# Mutational analysis of a minibinder against a Salinisphaera flagellar export chaperone

The target is a flagellar export chaperone protein from Salinisphaera.

Target sequence: MNEQQQDIVAGYAALLELNKKMIEIAVAGEWENLVEMKSEHLCQVETLMSIEYDVAVNDAFREAKRAVLIQIAATEQELRDRLQLRMDELSGAISQARSQRRVKKAYEKAAIC

Starting binder: MNVKELVKLVKKIFKRGGEEDLEEFKKKVKELKEALEKSDVGSEENFIKKIAKNDLKIMELLVEIAKEKKNKK

All structures and outcomes described here are computational predictions, and binding was never measured.

1. The first candidate, carrying N54Y, I58Y and K69I, is predicted to bind more weakly than the starting design, which remains the baseline. In the binder's third helix, N54 hydrogen-bonds to target E76 and R80, whereas Y54 only rests against R80. Y58 keeps the contacts of I58 and adds a hydrogen bond to the backbone of target E76, and I69 reaches target L90. These gains may not offset the lost bonds at position 54.

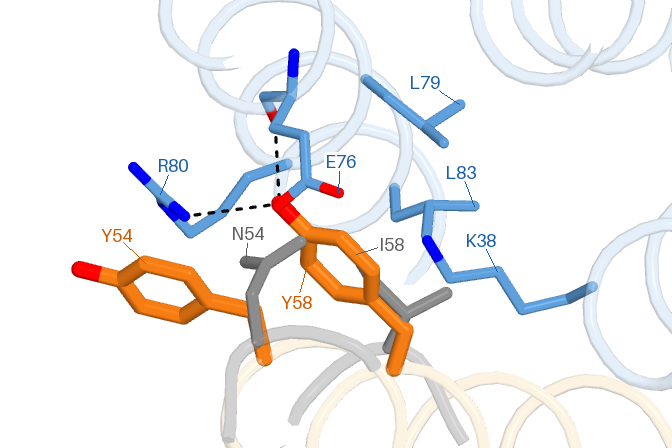
I58Y and N54Y beside target K38, E76, L79, R80 and L83, with old side chains gray, new ones orange and target residues blue. Here and below, any dashes link polar atoms that lie close in one sampled model; the text follows the consensus of the predictions, so the two can differ.

2. E45D, I48T and I58L together underperform in silico. Binder I48 lies against target Y12, V45, L48 and M49. The smaller, polar threonine keeps only M49 as a packing partner and hydrogen-bonds to target Y12 and E52. D45 forms a salt bridge with target K65 but approaches the like-charged E52, while L58 loses target L83. Reduced hydrophobic contact is a plausible cause.

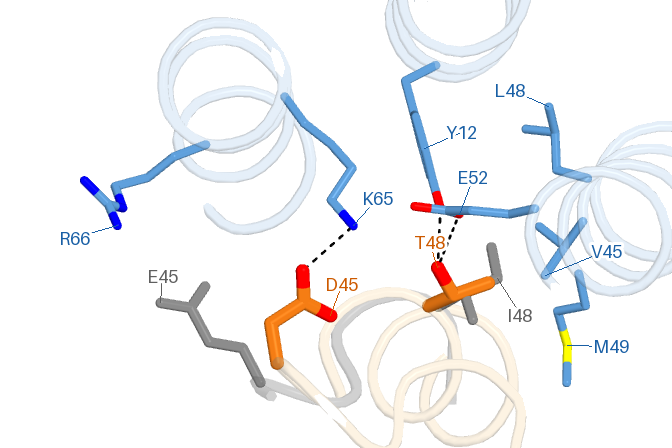
I48T and E45D near target Y12, V45, L48, M49, E52 and K65.

3. The combination of V10G, I58Q and M59W is predicted to be neutral. Glycine removes the first helix's contact from position 10 to target V35, which the large W59 now touches. Q58 still lies along target L79, R80 and L83, and hydrogen-bonds to K38 and the E76 backbone. Gains and losses may cancel, and the baseline stands.

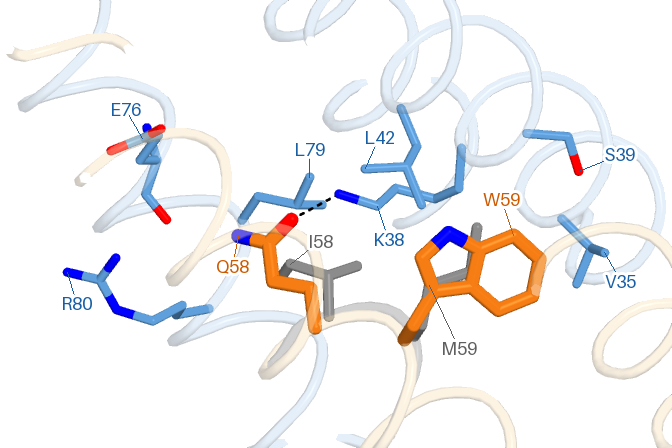
I58Q and M59W with target V35, K38, S39, E76, L79 and R80.

4. F14M with D55A is predicted to improve binding. Binder D55 had a salt bridge with target K38 and a hydrogen bond to H41, but sat close to the negative E76. Alanine gives up all of these and touches only target L42. In the first helix, M14 keeps target V35 and exchanges W31 for E32, while the backbone of binder N2 and V3 gains hydrogen bonds to target E46. Removing a crowded charge may outweigh its polar contacts, although neither mutation is tested alone. Both enter the baseline.

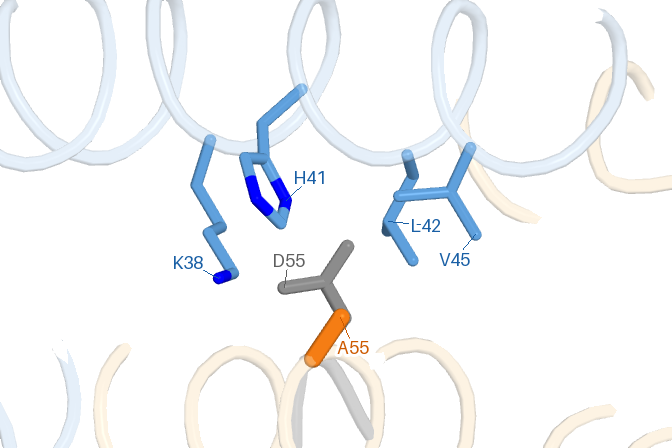
D55A facing target K38, H41, L42 and V45.

5. E45F and M59I are predicted to be strongly deleterious. Position 45 trades a salt bridge with target K65 for aromatic packing against E52 and Y53. I59 retains target K38 and L42 but loses S39, and the binder's N-terminal hydrogen bonds to target E46 disappear. A branched side chain may fit position 59 less well than flexible methionine, but the pairing leaves this uncertain.

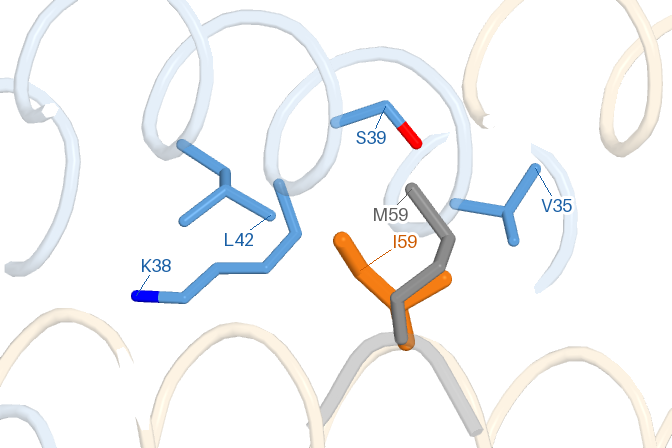
M59I beside target V35, K38, S39 and L42.

6. With E44Y, A52L and K69R, the binder is predicted to bind much more weakly. Y44 abandons the glutamate's salt bridge with target R62, instead hydrogen-bonding to E52 and lying against K65. L52 presses on target V45 and M49, which alanine only grazed, and R69 pairs with target E32. The N-terminal bonds to target E46 are again lost, suggesting that the added bulk disturbs the fit.

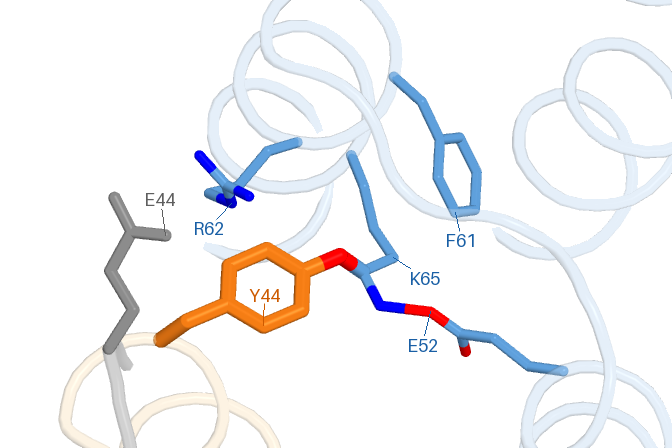
E44Y near target E52, F61, R62 and K65, with the old binder superimposed on the new pose.

7. N54I and K72N leave predicted binding essentially unchanged, and neither is retained. I54 stays against target E76 but cannot hydrogen-bond to it as asparagine did. Binder position 72 goes from no stable contact to a marginal one with target L90. The asparagine's bond appears dispensable in this setting.

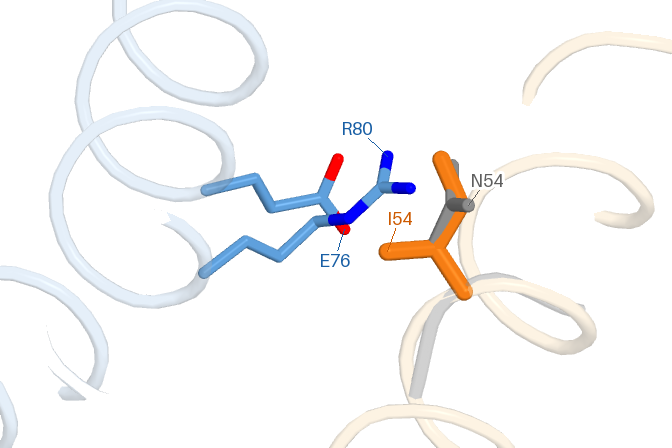
N54I next to target E76 and R80.

8. M1Y, D40Q and L56Y are predicted to impair binding severely. All replace binder residues that scarcely reach the target. Y1 now lies against target E46 and Y56 against target L42, while Q40 makes no stable contact. The binder loses both its N-terminal bonds to target E46 and the salt bridge from E44 to target R62, so the rings may displace more useful interactions.

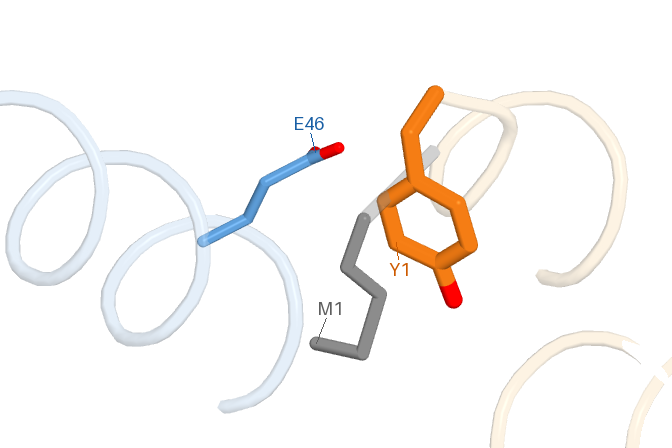
M1Y at target E46, with the old binder superimposed on the new pose.

9. The candidate with V3A and I48V underperforms in silico. Both mutations shorten hydrophobic side chains. A3 keeps its backbone bond to target E46 but loses C43, and V48 keeps target M49 but loses Y12 and L48. Thinner packing at either site could account for the decline.

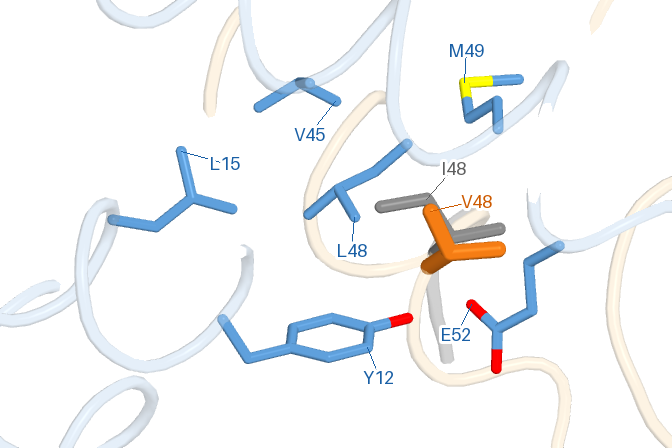
I48V among target Y12, L15, V45, L48, M49 and E52.

10. For E44D with F47L, much weaker binding is predicted. The shorter D44 hardly reaches target R62, and the salt bridge breaks. L47 contacts target L69 as phenylalanine did, and binder I48 and I51 also settle against L69. The N-terminal bonds to target E46 are lost, which suggests that the effect extends beyond the mutated sites.

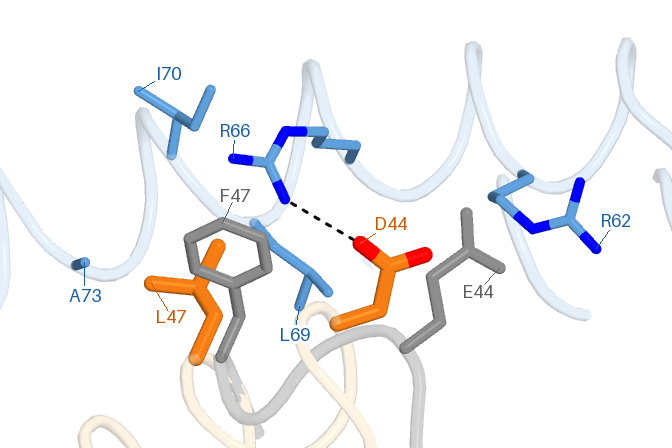
E44D and F47L near target R62, R66, L69, I70 and A73, with the old binder superimposed on the new pose.

11. E45F, I48V and K57E together outperform the baseline in silico. E57 turns simple contact between lysine and target R80, both positive, into a salt bridge. F45 gives up target K65 to lie against E52 and Y53. V48 keeps target Y12 and M49 and exchanges L48 for L69, while binder F47 extends to target I70 and A73. E45F and I48V each appeared in an unfavorable candidate, so their value may depend on the accompanying mutations. K57E is a chemically plausible contributor but is not isolated. All three are carried forward.

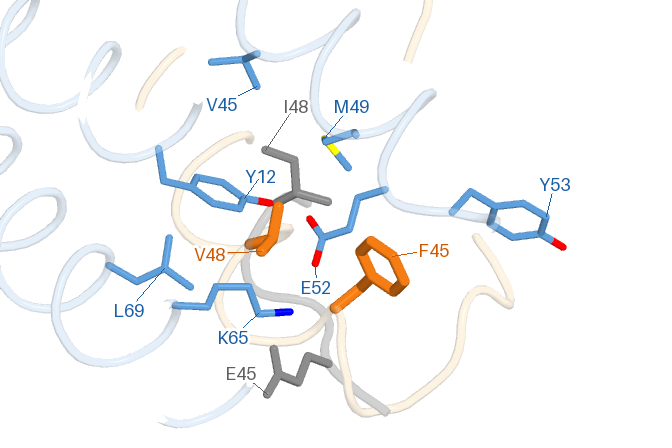
I48V and E45F with target Y12, V45, M49, E52, Y53, K65 and L69.

12. L6F, V41F and I51S are predicted to be highly deleterious. Binder I51 lay against target I72, A73 and E76, whereas the small, polar serine touches V45 instead. Neither phenylalanine makes a stable contact, so the binder's loop loses its hold on target Y53. The pose shifts, and binder V3 leaves target L42 and C43. Loss of the hydrophobic anchor at position 51 may contribute to this movement.

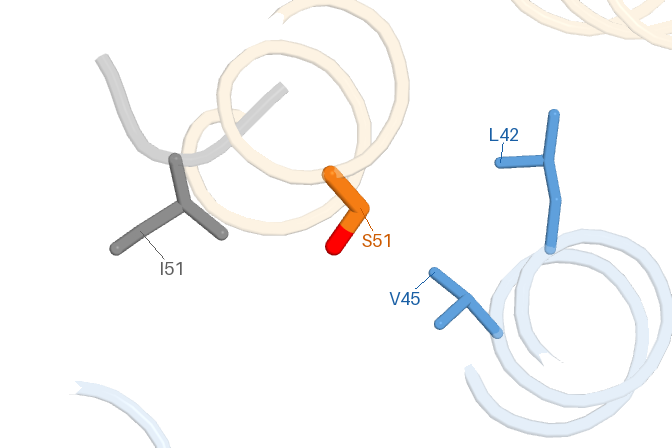
I51S near target L42 and V45, with the old binder superimposed on the new pose.

13. No appreciable change in binding is predicted for E44D, F47L and L61I, and the baseline stands. Here D44 preserves the salt bridge with target R62 and the backbone bond to K65, though it loses V57. L47 keeps target L69 but not I70 or A73. I61 contacts target L83 just as leucine did.

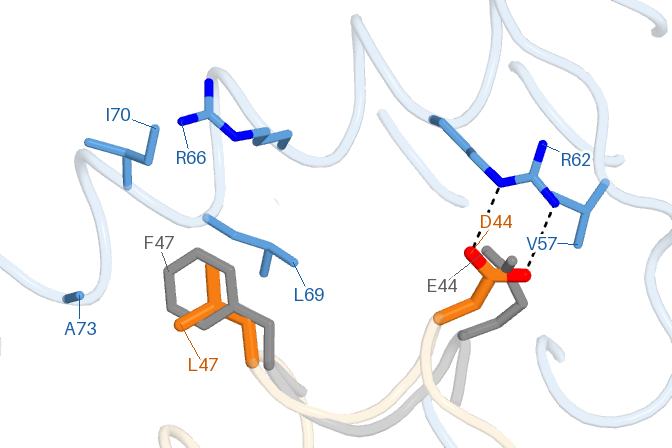
E44D and F47L beside target V57, R62, R66, L69, I70 and A73.

14. F47L paired with N54I is predicted to impair binding. L47 again loses target I70 and A73, and I54 replaces hydrogen bonds to target E76 and R80 with simple packing on E76. Each mutation has appeared in a neutral candidate. Their costs may add up, or N54 may matter more in this baseline, where it also bonds to target R80.

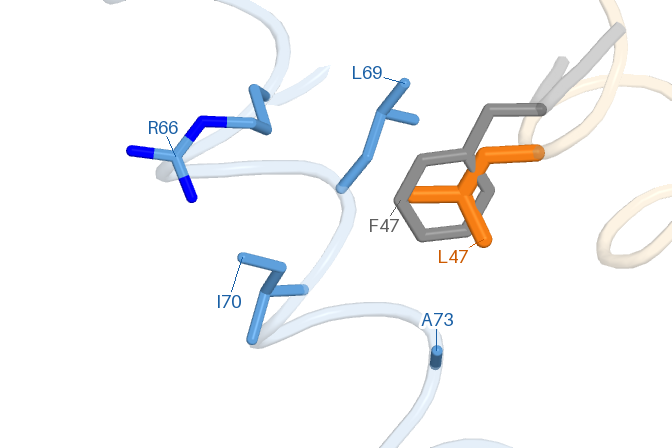
F47L facing target R66, L69, I70 and A73.

15. E44S, A52L and A55L underperform by a wide margin in silico. Serine forfeits the salt bridge with target R62 and only brushes K65. L52 meets target M49, and L55 contacts target K38, H41, L42, V45 and E76, but without the alanine's backbone bond to E76. The lost charge pair and crowding at the former alanines are both possible causes.

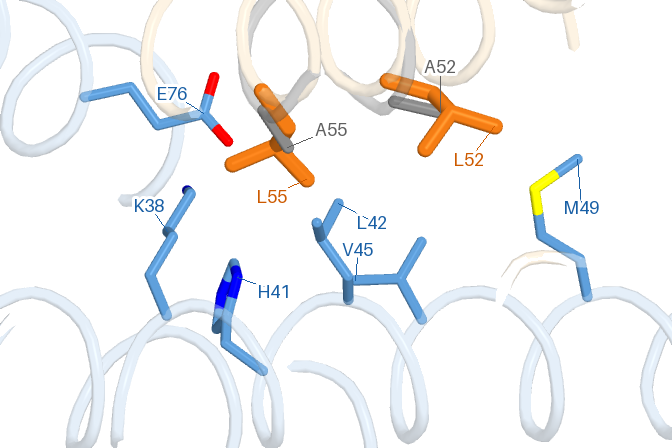
A55L and A52L against target K38, H41, L42, V45, M49 and E76.

16. E44D and F47L, applied to the current baseline, are predicted to be neutral and are not retained. D44 keeps its salt bridge with target R62, and L47 contacts only target L69. The similar outcome of candidate 13 implies that L61I has little effect. The same pair was strongly unfavorable in candidate 10, where the salt bridge broke, so its tolerance evidently depends on the surrounding sequence.

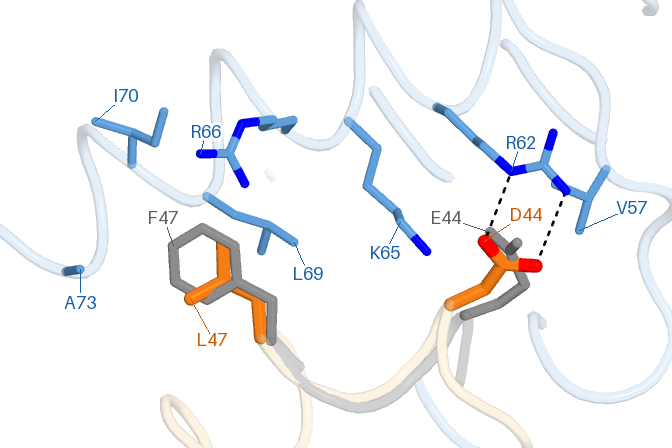
E44D and F47L with target V57, R62, K65, R66, L69, I70 and A73.

The best design overall is candidate 11, which carries F14M, E45F, I48V, D55A and K57E. It is predicted to bind much more tightly than the starting design, and its interface is modelled with confidence.

Final binder: MNVKELVKLVKKIMKRGGEEDLEEFKKKVKELKEALEKSDVGSEFNFVKKIAKNALEIMELLVEIAKEKKNKK

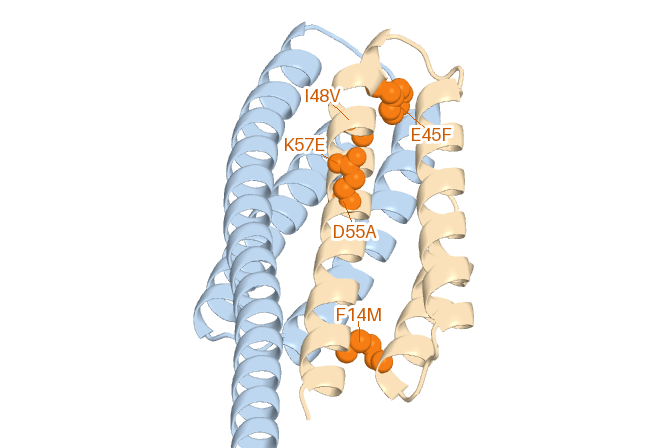
The final complex, with the target pale blue, the binder pale orange and side chains that differ from the start shown as orange spheres.

The predictions favor an interface carried mainly by the binder's third helix. Hydrophobic side chains at 47, 48 and 51 cover target Y12, M49, L69, I72 and A73, and F45 lies against target Y53. Further along, binder I58, M59, L61, L62 and I65 cover the surface formed by target V35, K38, L42, L79, L83 and M87. Acidic residues at 44 and 57 complement target R62 and R80, and N54 hydrogen-bonds to target E76 and R80. At the N terminus, V3 rests on target L42 and C43, and the loss of nearby backbone bonds to target E46 repeatedly accompanies large predicted declines.

The predictions also favor alanine at binder positions 52 and 55. They argue against small polar residues at 48 and 51, an uncharged residue at 44, and aromatic bulk at marginal positions such as 1 and 56. Because every candidate combines mutations, these preferences are inferences that may change with sequence context.